A nanobody against the EF1B guanine nucleotide exchange domain

The target was a protein containing the guanine nucleotide exchange domain of translation elongation factor EF1B (beta/delta subunit). The site comprised several strands and their adjoining loops.

Target sequence: MFVLGKVLCVMKVFPEDESDLEGLLDRVKKVEGCNTAKIIEYVFGAKVIQASFVTEDGSGRDFETEVSAIQGVSNVQVEEVGLIS

Starting nanobody: EVQLLESGGGEVQPGGSLRLSCAASGFTVSDWPMSWYRQAPGKQREWVSTILWFGTIYYAESVKGRFTISRDNAKNTLYLQMSSLRAEDTAVYYCATAEETRLRYGSWDIPVYWGQGTLVTVKP

Folding the sequences together gives this model.
Amino acid sequence: MFVLGKVLCVMKVFPEDESDLEGLLDRVKKVEGCNTAKIIEYVFGAKVIQASFVTEDGSGRDFETEVSAIQGVSNVQVEEVGLIS
Amino acid sequence: EVQLLESGGGEVQPGGSLRLSCAASGFTVSDWPMSWYRQAPGKQREWVSTILWFGTIYYAESVKGRFTISRDNAKNTLYLQMSSLRAEDTAVYYCATAEETRLRYGSWDIPVYWGQGTLVTVKP
Repeated sequence: MFVLGKVLCVMKVFPEDESDLEGLLDRVKKVEGCNTAKIIEYVFGAKVIQASFVTEDGSGRDFETEVSAIQGVSNVQVEEVGLIS
Repeated sequence: EVQLLESGGGEVQPGGSLRLSCAASGFTVSDWPMSWYRQAPGKQREWVSTILWFGTIYYAESVKGRFTISRDNAKNTLYLQMSSLRAEDTAVYYCATAEETRLRYGSWDIPVYWGQGTLVTVKP
């Protein structure tokens, strides 16, 4: 009997315009598989969204590409991708 | 060798404008996060504005709507356009940066490289 694993993807999501940061947070939370998402202080006064996403191993999901396409995202930095049971 | 050289400071009356420049060498200004900081007499250095390497811009609340950060990649220069200046804007202004990779993989909250500063005085 096989039990498929889960994949966790953690990333920083940078806004195009910091004034729309709360709106961007709402859009990120609506991505299917979004596990956590919150605004954090980063460095040099910058604020970003730290988000995590979970999907089945082998699903073919590419969260970096999906999140990068959200209106208002300027850049995405993937911090971690790994199997979780 | 990374070097930053600020210029454009001077005396100005309240409500006036100045443009500060920061000439960079040893790296390309569009590859690293670039920031302005300032230090008023007797106060701690405070953050003013940042432009990240992919173009996102942030401002301290005290300067929003009055200051504009920009860069000219052809001249490898960072700018701070200041308008509606007030007495509390009097300070030495510094441009500052760090390697993009340092910020990507580390948790540095203070720039590594600093210029010598340029003095802005807003007369009463």

All structures and binding effects described here were computed, not measured. Residues are numbered sequentially along each chain, not by an antibody scheme.

Initially, binder Pro33, Trp47, Thr50, Leu103 and Pro111 surrounded the target's loop residue Phe44. In CDR2, Leu52 and Phe54 lay against target Phe14, Thr56 against Pro15, and Tyr58 against Glu18, Ala46 and Lys47. Each variant was made from, and compared with, the working design, the best so far.

1. Valine in place of Leu52, with serine in place of Thr56, was predicted to bind far more weakly. Both mutations shortened side chains that had touched target Phe14 or Pro15, but no reliable complex emerged to show which mattered.

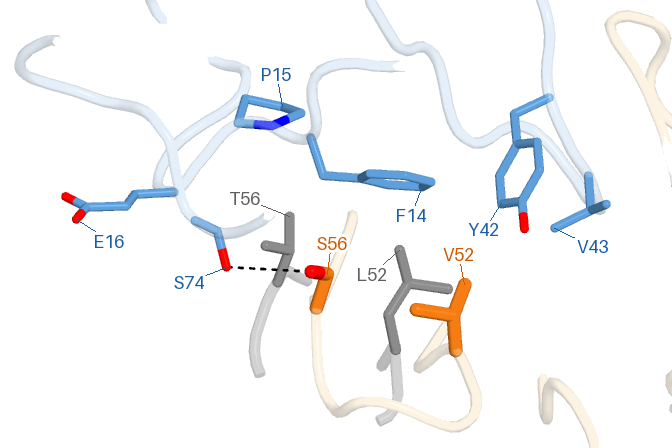
Val52 and Ser56 (orange) over the old side chains (gray), near target Phe14, Pro15 and Ser74 (blue). Each close-up shows one of several predicted models, with close polar atoms joined by dashes; a bond that most other predictions lack is treated as absent in the text.

2. Threonine in place of Phe54 and tyrosine in place of Thr56 gave a large predicted loss. The binder could not be placed with confidence; reduced cover of target Phe14 and crowding near Pro15 were both possible causes.

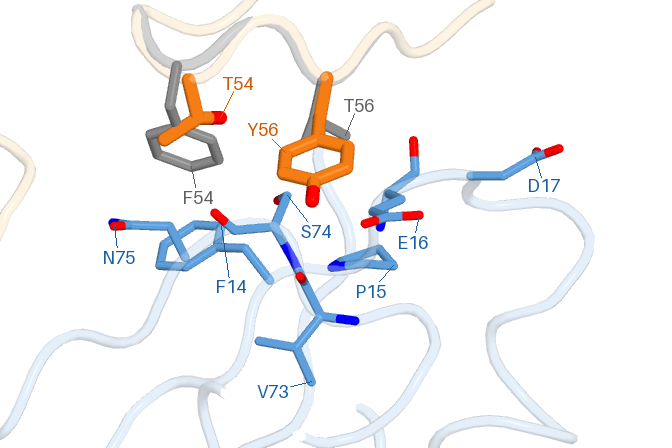
Thr54 and Tyr56, laid onto the earlier pose, near target Phe14, Pro15 and Asn75.

3. Glycine in place of Leu103 left the score about unchanged. The leucine's contacts with target Val43 and Phe44 disappeared, while binder Leu52 and Trp53 gained packing against target Tyr42, perhaps in compensation. The mutation was not kept.

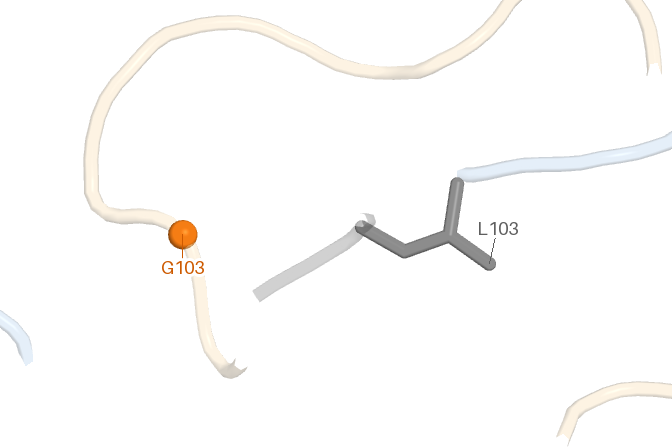
Glycine in place of Leu103, with the old binder laid onto the new pose.

4. Proline in place of Phe54, with phenylalanine in place of Tyr58, scored about level and was not adopted. Both new residues kept their predecessors' packing partners. Hydrogen bonds to target Ser74 and the Lys47 backbone were lost, while binder Pro33 and Leu52 packed more widely.

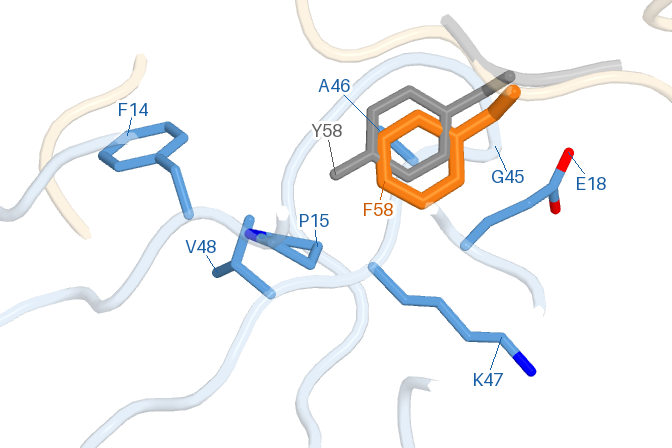
Phe58 beside target Glu18, Ala46 and Lys47.

5. Glycine in place of Ser35 and valine in place of Leu52 were predicted to impair binding. Position 35 only grazed target Phe44 either way. The shorter valine touched target Tyr42 instead of Phe14, and binder Tyr59 lost its backbone hydrogen bond to target Glu18. Neither mutation was tested alone.

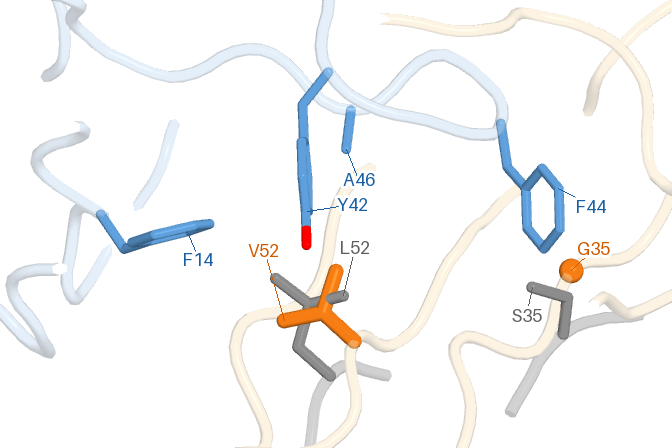
Gly35 and Val52 with target Phe14, Tyr42 and Phe44.

6. Tyrosine in place of Trp108 was superior by the score and entered the working design. The tryptophan had only brushed target Val43, and the tyrosine made no lasting contact, so the contacts did not explain the gain.

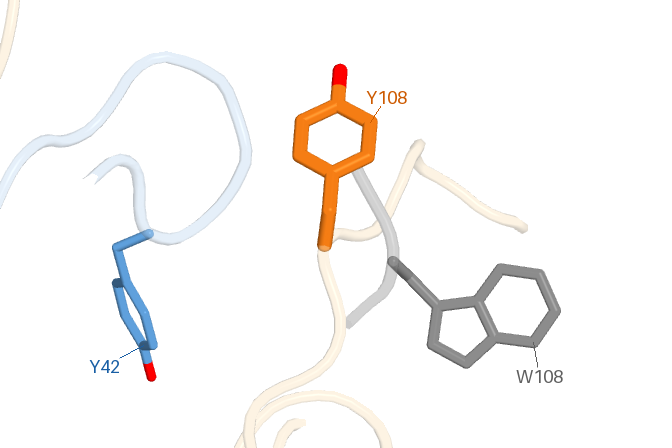
Tyr108 and target Tyr42, with the old binder laid onto the new pose.

7. Phenylalanine in place of Tyr58, with glutamine in place of Pro111, was predicted to bind more tightly, and both were kept. Lacking the hydroxyl, Phe58 gave up the hydrogen bond to target Lys47 but added contact with Pro15. Binder residues 103 and 111 left target Phe44, while binder Tyr37 and Ala96 met it. This repacking may have helped, though neither mutation could be credited separately.

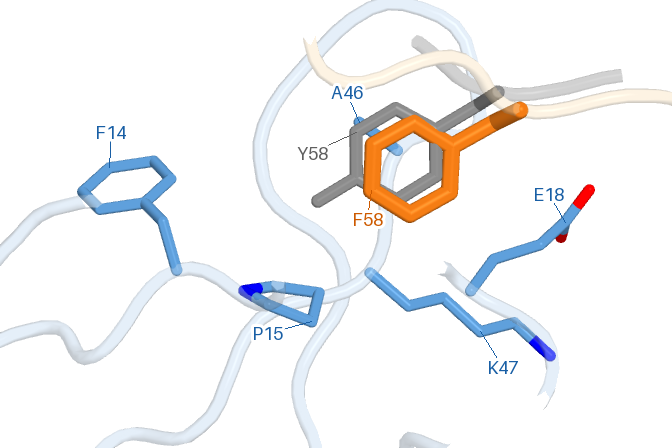
Phe58 among target Pro15, Glu18, Ala46 and Lys47.

8. Valine in place of Thr56 and tryptophan in place of Ala98 were far inferior by the score, yielding no dependable structure. Valine lacked the hydroxyl suited to bonding with target Pro15 and Ser74, and tryptophan may have been too large for the alanine's place against target Phe44.

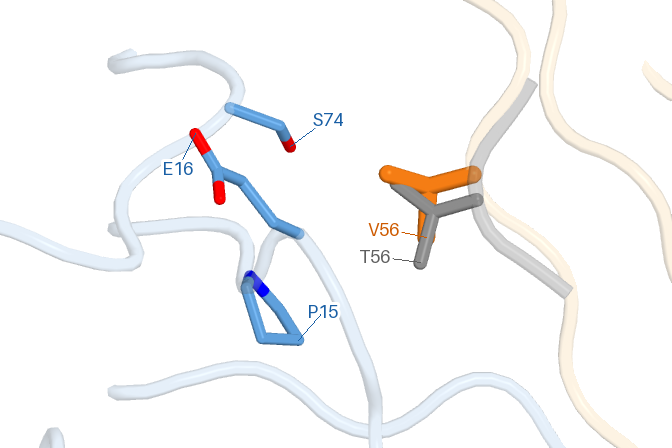
Val56 near target Pro15, Glu16 and Ser74.

9. Tyrosine in place of Phe54, with glutamine in place of Ile57, brought a predicted loss. Tyr54 retained target Asn75 but lost Phe14, and binder Thr56 lost its bond to target Ser74. Position 57 remained marginal to target Glu18. Poorer cover of Phe14 was a plausible but unproven cause.

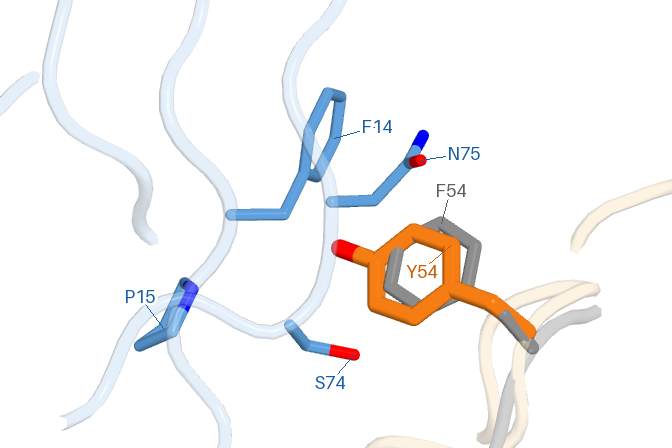
Tyr54 with target Phe14 and Asn75.

10. Lysine in place of Phe58 and phenylalanine in place of Ala96 were predicted to impair binding severely. The model gave no trustworthy arrangement. A flexible charged chain had replaced a well-packed ring, and a bulky ring had replaced a methyl touching target Phe44; either could have been responsible.

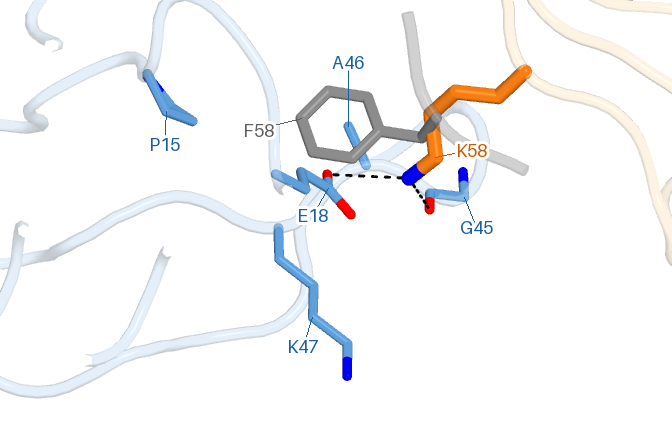
Lys58 near target Glu18, Ala46 and Lys47.

11. Serine in place of Thr56, alone, was predicted to bind more weakly. Serine kept the hydrogen bond to the target's Pro15 backbone but lost the packing against that residue and the bond to Ser74. Threonine's methyl group probably helped to fill the space and orient the hydroxyl.

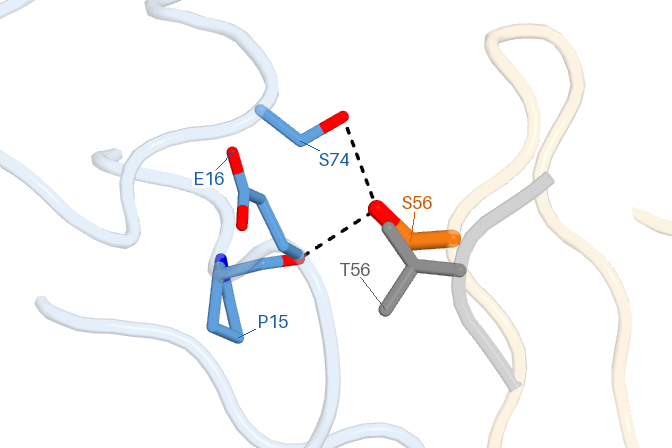
Ser56 beside target Pro15 and Ser74.

12. Glutamine in place of Phe54, with arginine in place of Thr56, produced a large predicted loss. Arg56 spread along target Pro15 to Asp17 and formed a salt bridge with Glu18. However, Gln54 lost target Asn75, and binder Trp47, Trp53 and Phe58 each lost a packing partner. The new polar contacts apparently did not repay the disturbance.

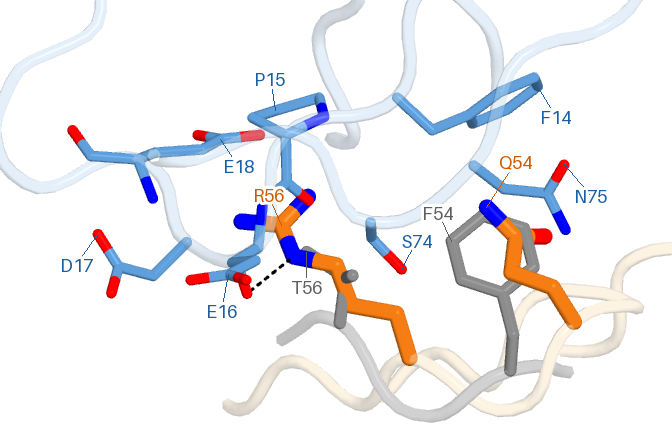
Gln54 and Arg56 along target Phe14 to Glu18.

13. Arginine in place of Trp32 and tyrosine in place of Phe58 made little difference to the score and were not retained. Position 32 stayed off the interface. Binder Thr56 and residue 58 lost hold of target Pro15, while binder Glu100 gained a salt bridge to target Lys12 but approached the like-charged Glu79. These effects may have cancelled.

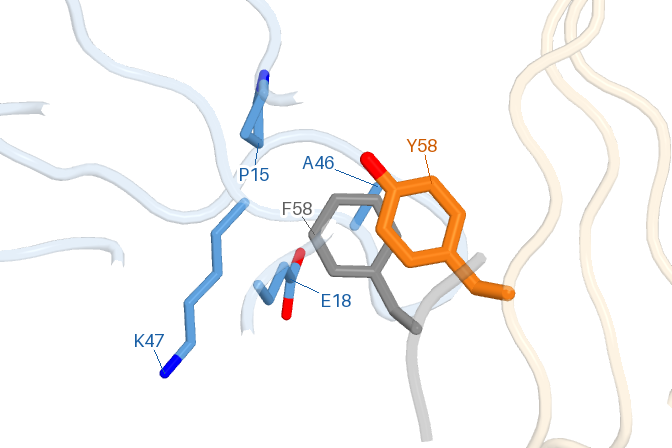
Tyr58 with target Pro15, Glu18 and Ala46.

14. Serine in place of Thr56, with valine in place of Ala98, was far inferior by the score. Ser56 behaved as in variant 11, and Val98 touched target Val43 as well as Phe44. Since the loss exceeded that with serine alone, extra bulk at position 98 seemed harmful despite the added contact.

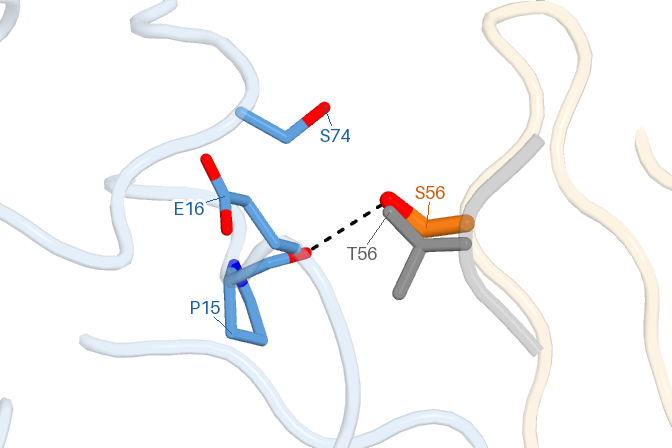
Ser56 near target Pro15, Glu16 and Ser74.

15. Arginine in place of Trp32, alone, left predicted binding essentially unchanged and was not kept. Neither side chain steadily touched the target. Binder Thr56 lost its bond to target Ser74, and Phe58 its contact with target Pro15, at no evident cost.

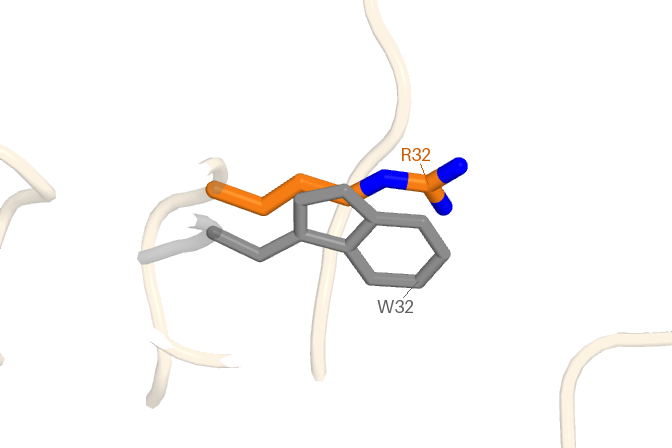
Arginine in place of Trp32, with no target residue close enough to draw.

16. Valine in place of Leu52 and phenylalanine in place of Ala98 were predicted to weaken binding greatly. No convincing complex formed. Leu52 had by now spanned target Phe14, Tyr42 and Ala46, a reach valine probably lacked, and Phe98 may have crowded target Phe44.

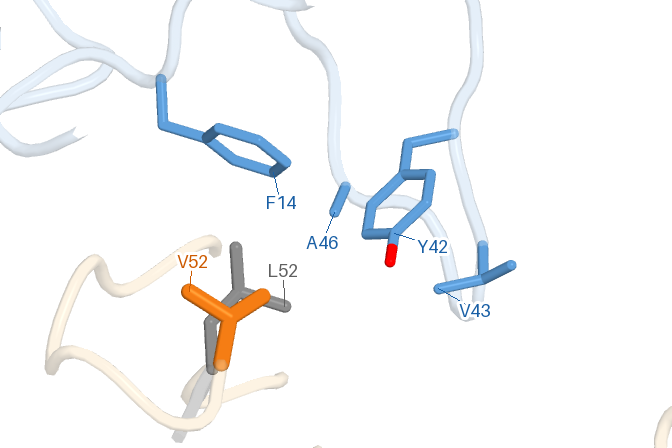
Val52 near target Phe14, Tyr42 and Ala46.

17. Phenylalanine in place of both Ala98 and Glu100 gave a large predicted loss, with the binder's position uncertain. Phe100 could not reproduce the glutamate's side-chain hydrogen bonding near target Tyr42, and crowding of target Phe44 was again possible.

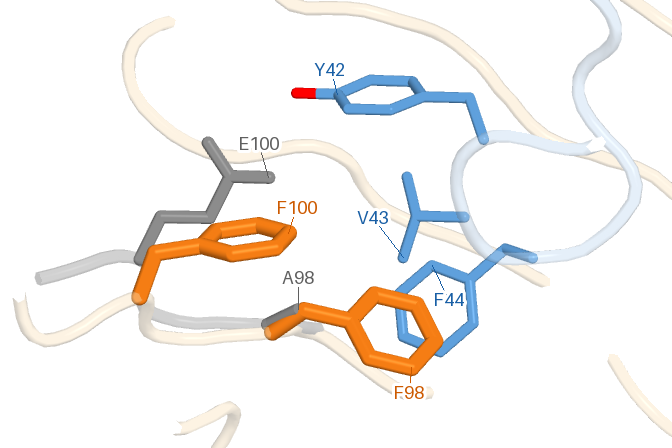
Phe98 and Phe100, laid onto the earlier pose, near target Tyr42, Val43 and Phe44.

18. Arginine in place of Trp32, with proline in place of Phe54, was predicted to improve binding, and both were kept. Arg32 made no steady contact. Pro54 preserved the packing against target Phe14 and Asn75, and binder Trp53 left target Tyr42 to join it. Comparison with variant 15 pointed to the proline, whose compact ring may have made room for Trp53. Its benefit probably depended on context, since variant 4 had shown no gain.

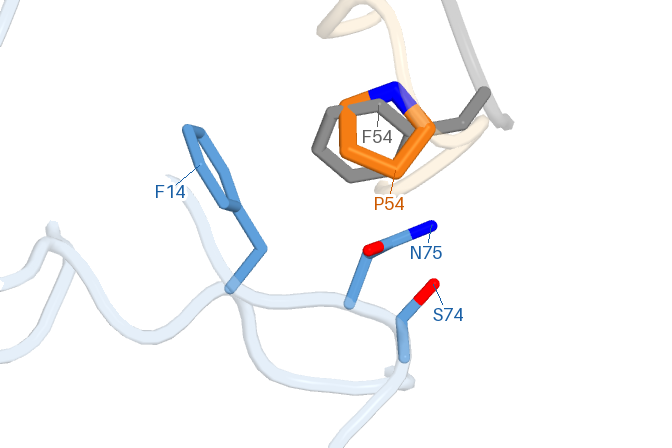
Pro54 beside target Phe14, Ser74 and Asn75.

Variant 18 was the best design overall, far superior to the start by the score, with a confidently modelled interface. Its mutations had introduced Arg32, Pro54, Phe58, Tyr108 and Gln111.

Final sequence: EVQLLESGGGEVQPGGSLRLSCAASGFTVSDRPMSWYRQAPGKQREWVSTILWPGTIFYAESVKGRFTISRDNAKNTLYLQMSSLRAEDTAVYYCATAEETRLRYGSYDIQVYWGQGTLVTVKP

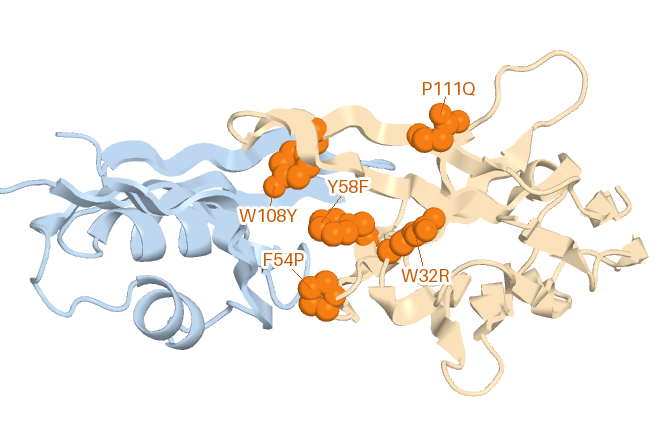
The final complex, with the target pale blue, the binder pale orange and the mutated side chains as orange spheres.

The predictions favored a binder that enclosed target Phe44. Binder Trp47 and Thr50 hydrogen-bonded to its backbone, while Pro33, Ser35, Tyr37, Ala96, Ala98 and Val112 lined the pocket. Along CDR2, they favored leucine's reach at 52, nonpolar rings at 53 and 54 over target Phe14 and Asn75, threonine at 56 beside target Pro15, and an aromatic ring at 58, with no need for a hydroxyl. Polar contacts completed the site: binder Tyr59 and Lys64 held target Glu18, and binder Glu100 bonded to target Tyr42.

The predictions disfavored replacing Thr56, shortening Leu52, placing polar side chains at 54 or lysine at 58, and enlarging Ala96 or Ala98, although only the first of these was tested as a single mutation.